Designing a minibinder against a Rhabditida gamma-glutamylcyclotransferase

The chemical problem at this site on gamma-glutamylcyclotransferase, an enzyme from Rhabditida, is a mixed surface. Aromatic and aliphatic side chains lie beside polar ones, and a binder has to cover the greasy parts without stranding groups that need hydrogen bonds. Every structure and outcome here is computed, and none has been measured.

Here is the target: MAPREPSHISSFFHYFAYGSNLLSERIQVQMKGVKFEGVGVLRGHKLVFYDHGERWMGAVASVERAEDDEVWGCVWQVPDSLAAELDKQESGYHRLTVEVEMNGERLTCRTYHYSNENRQVALPSPHYKHVIVSGAIEHFLPTQYINKLKGIKDNGYVGAVKLNLKALQQLNNPVN

And here is the starting binder, a helical protein of 65 residues: MKKMFEKLDKYQNYYASKGMSPMAAFREGLKEIPEDPKYGPEMKALMDAMTEEELKKLYMKVLFE

Co-folded model of the target and the binder:
């Protein structure tokens, strides 16, 4: 039996999101009750895209250690009751405990990294990239980081993904 | 208006490079633009008409849309 958290008044953990869950619209589809805490940076890591997932029709995002690089993201408060739901939604990912710098202080966060041993670098779909960039803009990530995200090449996929987000209306319906 | 926000962006990146959080860097940059003889009057008019949060949203929209 694990001891209760010191914040036993509100049973939650901090989740560092660097992919599609940067966008409030996206994270709230799957996890009601999350609360935006702030923008943080995971130093000594880089953003990388691997393989091909059917959810987004392109490579999936992960973080890898990289001494001179950093990953910016959103820190969300997630109720402990949703921990299993989040783990299930991150199928193919491993839980990782990281130290995120937020407002000049270090905060212990849960995040996820893609754990396929045979993973190959590949390109995200335009849909996935758009959601990531939109979330970064929504939450006021550093503009230099947003420009770095916008500079990521996509795989040129034309068509729909099954997610029905307002952010994806144009990409899911390319014909007018 | 876009050129004014592009100058604000340069200030924000400068302050962020000194270790400020993105929002703190934005606030410091907002102090610099009203003093610019070219962009100051326009920024003051916007600040009189909009909140900081509204300015932040407009700034990001202009830079990235």

In the starting model, the binder's first helix meets the target's Thr143 and Gln144. Its second and fourth helices gather around the target's loop residue Phe140, and the fourth continues toward Ile137, Ile146 and Lys150. Each round makes swaps in the working design, the best binder so far, and is judged against it.

1. We begin with Phe64 to His, and the modelled interaction gets much weaker. Near the end of the binder's fourth helix, Phe64 lies against the target's Ile137, Thr143, Ile146 and Lys150. With histidine, the binder cannot be placed reliably. A smaller, more polar ring probably suits those isoleucines poorly.

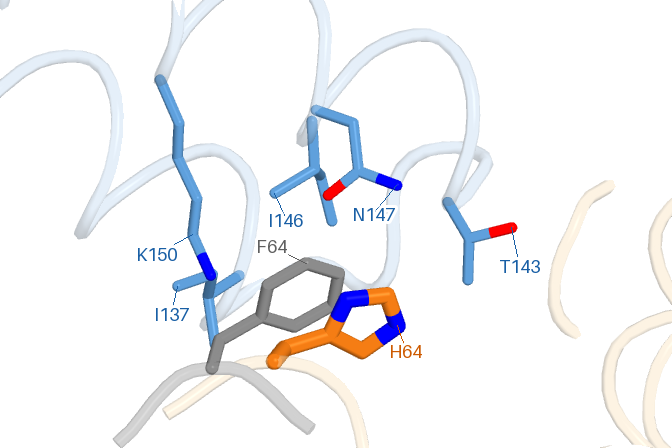
Phe64 to His near the target's Ile137, Thr143, Ile146 and Lys150, with the old side chain gray, the new one orange and the target blue. Dashes in these pictures mark polar contacts in a single prediction; only those that persist from model to model count as bonds in the text.

2. Pro22 to Tyr ranks lower. This proline, in the binder's second helix, nestles among the target's Val39, Trp72, Phe140 and Pro142. The variant's position is uncertain, but tyrosine may be too bulky for a niche that fits proline's compact ring.

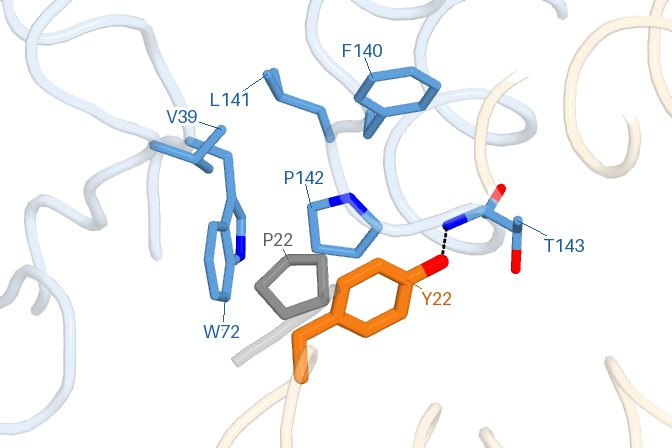
Pro22 to Tyr amid the target's Val39, Trp72, Phe140 and Pro142.

3. Met60 to Gly is predicted to impair binding severely. From the fourth helix, methionine covers the target's Ile137 and Phe140, and without it no dependable complex emerges. Glycine removes that nonpolar cover and may also loosen the helix.

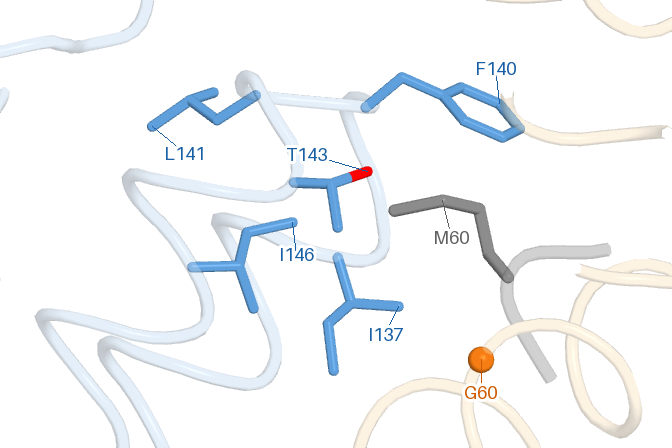
Met60 to Gly beside the target's Ile137 and Phe140.

4. For Lys56 to Arg with Phe64 to Met, the predicted effect is negative. Lys56, also in the fourth helix, rests on the target's Phe140, presumably through its hydrocarbon stem. Arginine keeps the charge and methionine stays greasy, yet the binding arrangement becomes uncertain. We cannot divide the blame.

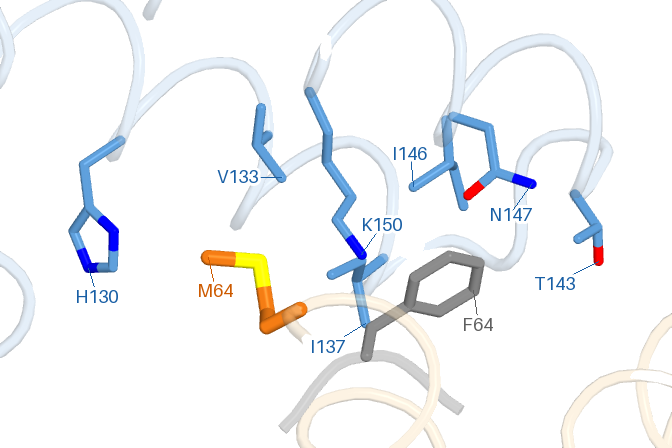
Phe64 to Met near the target's Ile137, Thr143, Ile146 and Lys150.

5. Asn13 to Gln with Phe64 to Glu ranks far worse. Asn13, in the first helix, hydrogen-bonds to the target's Thr143 and touches Gln144. The variant has no trustworthy placement. A charge beside the target's isoleucines is a plausible culprit, though the longer amide could also contribute.

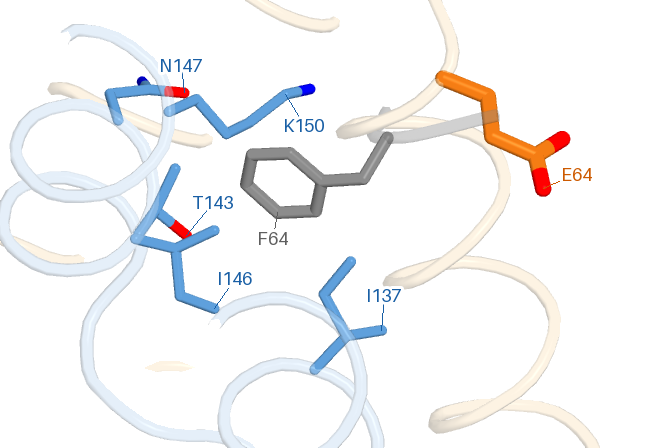
Phe64 to Glu near the target's Ile137, Ile146 and Lys150.

6. With Met60 to Phe and Phe64 to Gly, the modelled interaction weakens sharply. Both original side chains touch the target's Ile137, and the new arrangement is unresolved. An aromatic ring one turn earlier apparently cannot replace Phe64, though its own effect is not isolated.

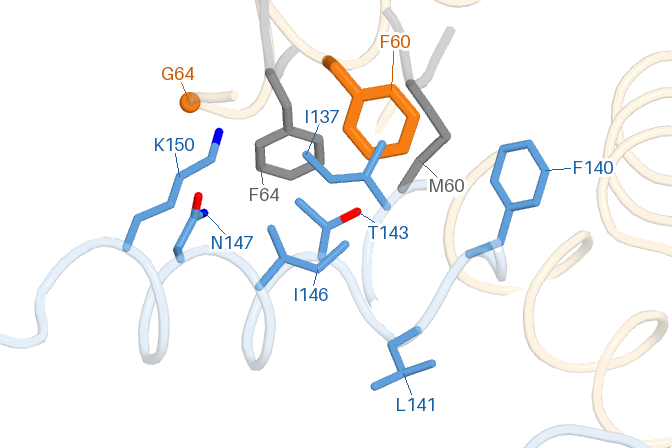
Met60 to Phe and Phe64 to Gly near the target's Ile137, Phe140 and Ile146.

7. Phe26 to Met ranks worse. Both side chains reach the target's Phe140 from the second helix, but the binder's Tyr59 now loses its contact with the target's Thr143. Perhaps the rigid ring supports the surrounding packing better than a flexible chain does.

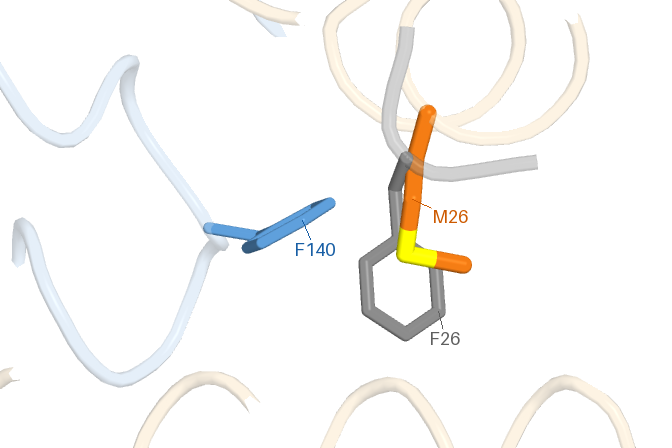
Phe26 to Met beside the target's Phe140.

8. Asn13 to Asp with Lys18 to Arg is predicted to impair binding. Aspartate keeps the hydrogen bond to the target's Thr143 but lets go of Gln144. Neither residue at binder position 18 touches the target consistently, so suspicion falls on the aspartate, without proof.

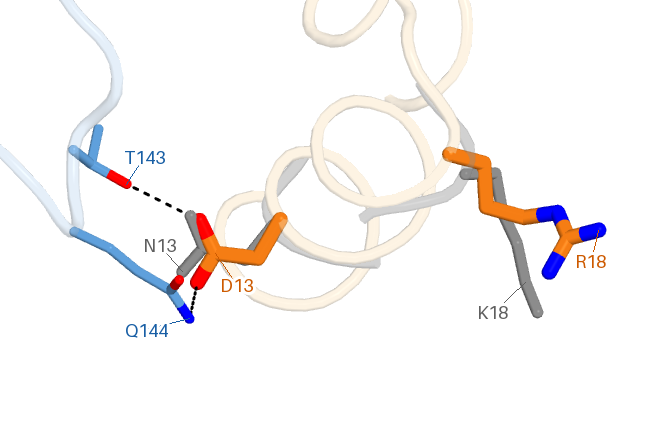
Asn13 to Asp and Lys18 to Arg, with the target's Thr143 and Gln144.

9. Gln12 to Asn with Leu63 to Phe ranks much lower. Gln12, in the first helix, only grazes the target's Phe140 and Thr143, while Leu63, in the fourth, brushes Thr143. The variant cannot be positioned with confidence, and such faint contacts do not explain the loss.

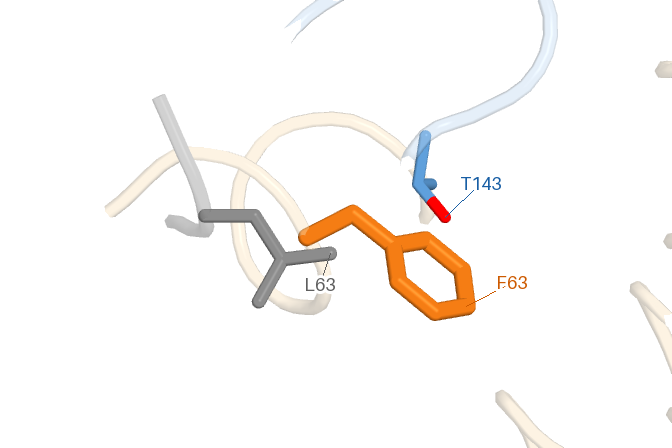
Leu63 to Phe beside the target's Thr143.

10. Asp9 to Gly with Asn13 to Asp leaves the ranking about the same. Binder position 9, in the first helix, gives up its hydrogen bond and most of its contact with the target's Thr143. Asp13 bonds to the backbone of the target's Gln144 instead of to Thr143. Elsewhere, the binder's Gly19 forms a backbone-to-backbone hydrogen bond with the target's Gly104, and its Leu63 settles against Thr143. Gains and losses may cancel, and neither swap is kept.

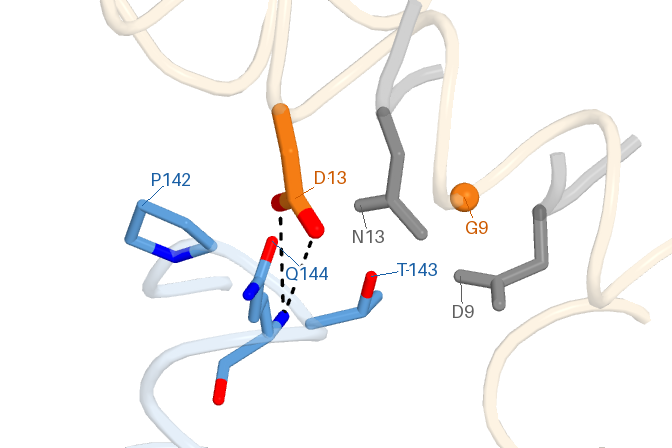
Asp9 to Gly and Asn13 to Asp near the target's Pro142, Thr143 and Gln144.

11. The predicted effect of Phe26 to Val is negative, and the complex becomes uncertain. Valine is short and probably struggles to reach the target's Phe140. Together with methionine, it suggests that being nonpolar is not enough here.

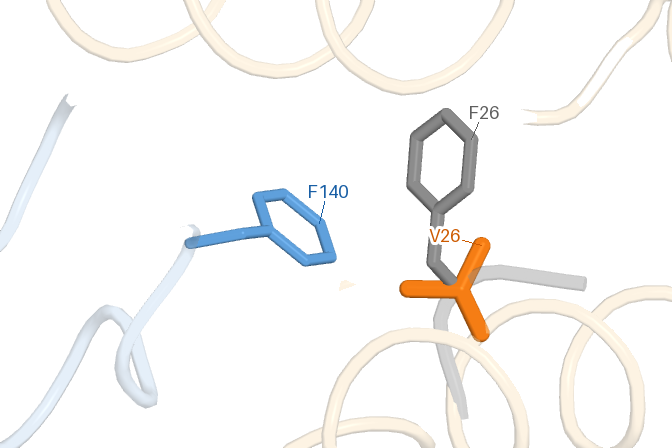
Phe26 to Val beside the target's Phe140.

12. Gln12 to Ser with Met23 to Thr is predicted to improve binding greatly. Ser12 has no lasting contact with the target, and Thr23, in the second helix, only skims the Phe140 that methionine leaned on. Reduced contact does not explain the gain, though smaller side chains might relieve crowding. Both swaps enter the working design, with neither credited alone.

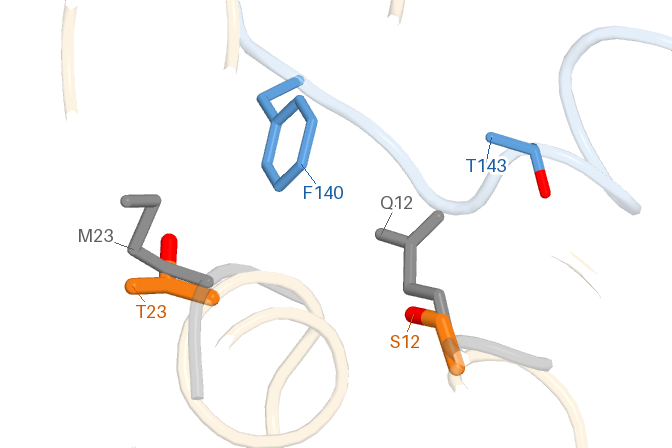
Gln12 to Ser and Met23 to Thr near the target's Phe140 and Thr143.

13. Tyr59 to Ser ranks far lower. From the fourth helix, tyrosine spans the target's Phe140 and Thr143, and without it the placement is unreliable. Serine keeps a hydroxyl, so the ring's surface and reach are the likely losses.

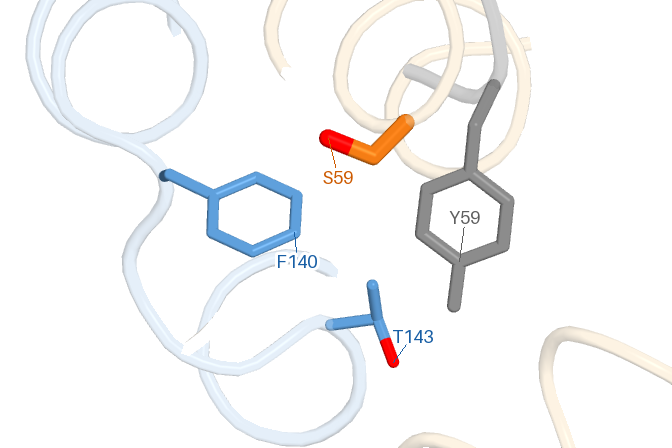
Tyr59 to Ser, laid onto the earlier design's pose, with the target's Phe140 and Thr143.

14. With Tyr59 to His and Phe64 to Ile, the modelled interaction gets much weaker. No clear arrangement replaces the old contacts with the target's Phe140, Thr143 and isoleucines. Both replacements are smaller than the aromatic residues they succeed, and either could be responsible.

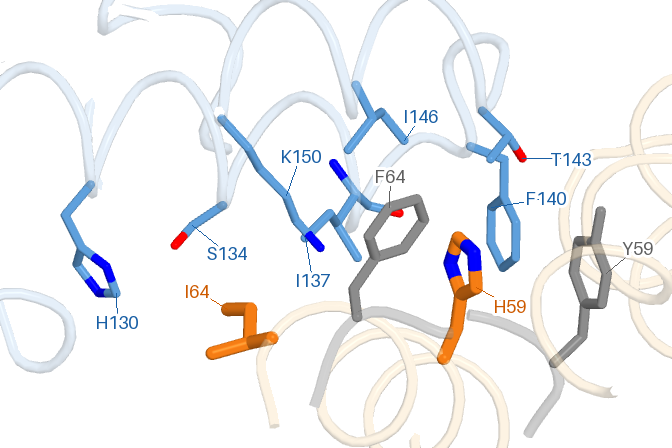
Tyr59 to His and Phe64 to Ile near the target's Ile137, Phe140, Thr143 and Ile146.

15. Asp9 to Gly, this time alone, ranks higher. Its hydrogen bond to the target's Thr143 disappears, but the binder's Asn13 gains bonds to the backbone of Thr143 and Gln144, and its Gly19 pairs with the target's Gly104. Removing the side chain may let the first helix seat better. Gly9 joins the working design.

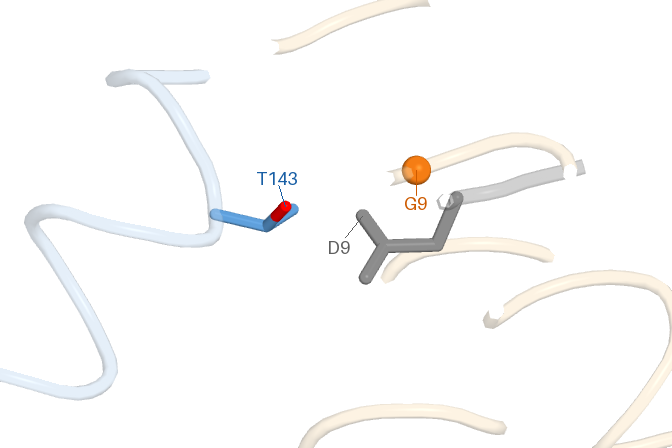
Asp9 to Gly beside the target's Thr143.

16. Ser12 to Gln with Asn13 to Ser ranks better. The restored glutamine now hydrogen-bonds to the backbone of the target's Thr143. Ser13 keeps asparagine's bonds to the Thr143 and Gln144 backbone, while giving up the one to the threonine side chain. The binder's Ala16 gains contact with the target's Pro142, and its Ser17 backbone bonds to Arg43. In exchange, the binder's Ser21 releases the target's Asn103, and Tyr59 stops pressing against Thr143. A shorter residue at 13 may allow a closer approach, but the swaps are judged, and carried forward, together.

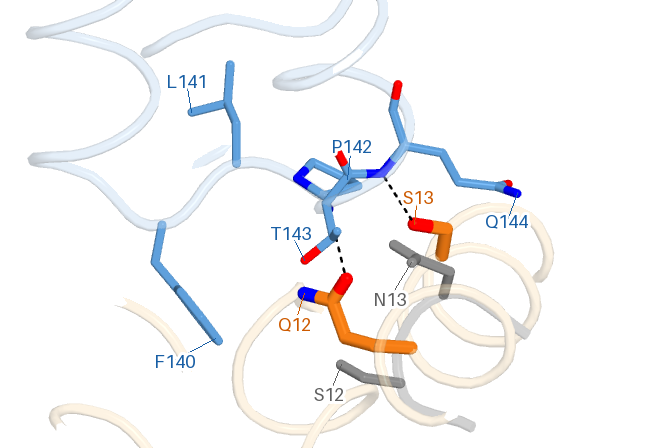
Ser12 to Gln and Asn13 to Ser near the target's Pro142, Thr143 and Gln144.

17. Gln12 to Leu with Ser13 to Tyr has a strongly negative predicted effect. Both original residues bond to the target's backbone, and the variant finds no convincing position. Leucine's side chain cannot hydrogen-bond, and tyrosine is probably too large to stand in for serine.

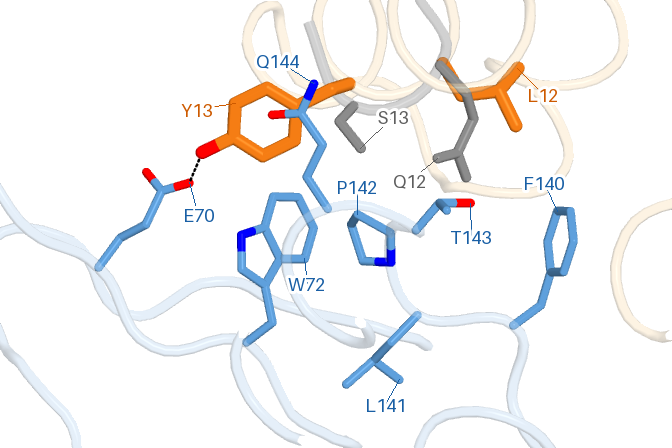
Gln12 to Leu and Ser13 to Tyr near the target's Pro142, Thr143 and Gln144.

18. Ser13 to Asp ranks far worse. Aspartate still touches the target's Gln144 but loses serine's bonds to the target backbone. The binder's Ser21 regains its bond to Asn103, while its Ala16 and Ser17 lose Pro142 and Arg43. Aspartate can bond in this area, as rounds 8 and 10 show, but it seems to fit this particular seating poorly.

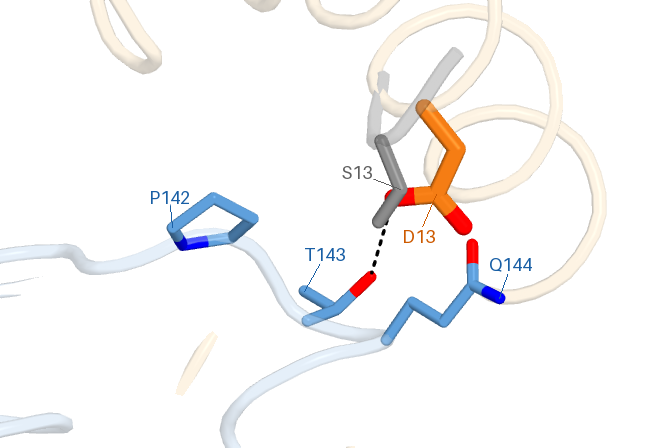
Ser13 to Asp near the target's Pro142, Thr143 and Gln144.

The best design overall comes from round 16: MKKMFEKLGKYQSYYASKGMSPTAAFREGLKEIPEDPKYGPEMKALMDAMTEEELKKLYMKVLFE

It differs from the start by Asp9 to Gly, Asn13 to Ser and Met23 to Thr. It ranks far higher, and its interface is predicted with confidence.

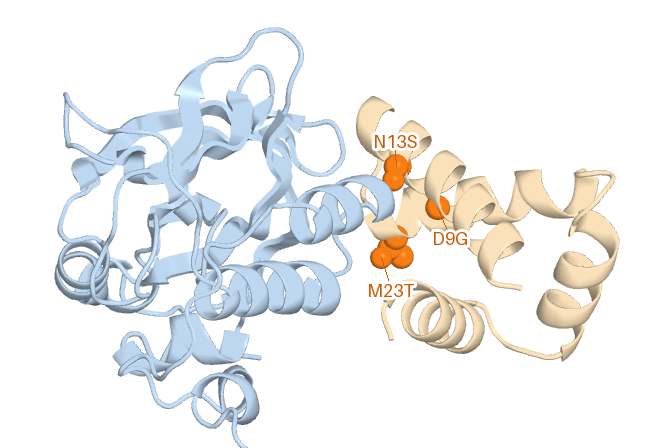
The final complex, with the target pale blue, the binder pale orange and side chains that differ from the start as orange spheres.

So what does this target want? The predictions favor a nonpolar cradle around its Phe140 and Ile137. On the binder, that means compact Pro22, aromatic Phe26, long, greasy Met60, and Phe64 reaching on to the target's Ile146. Binder Tyr59 suits the boundary, touching the target's Phe140 while hydrogen-bonding to Thr143. Binder Lys56 also lines the cradle, though it is never tested alone.

At the polar edge, the predictions favor neutral hydrogen-bonding side chains, binder Gln12 and Ser13, facing the backbone of the target's Thr143 and Gln144. They also favor glycine over aspartate at binder position 9, and Thr23 is retained without separate evidence. They argue against aspartate at 13, bulk at 22, and shrinking the side chains at 26, 59, 60 or 64.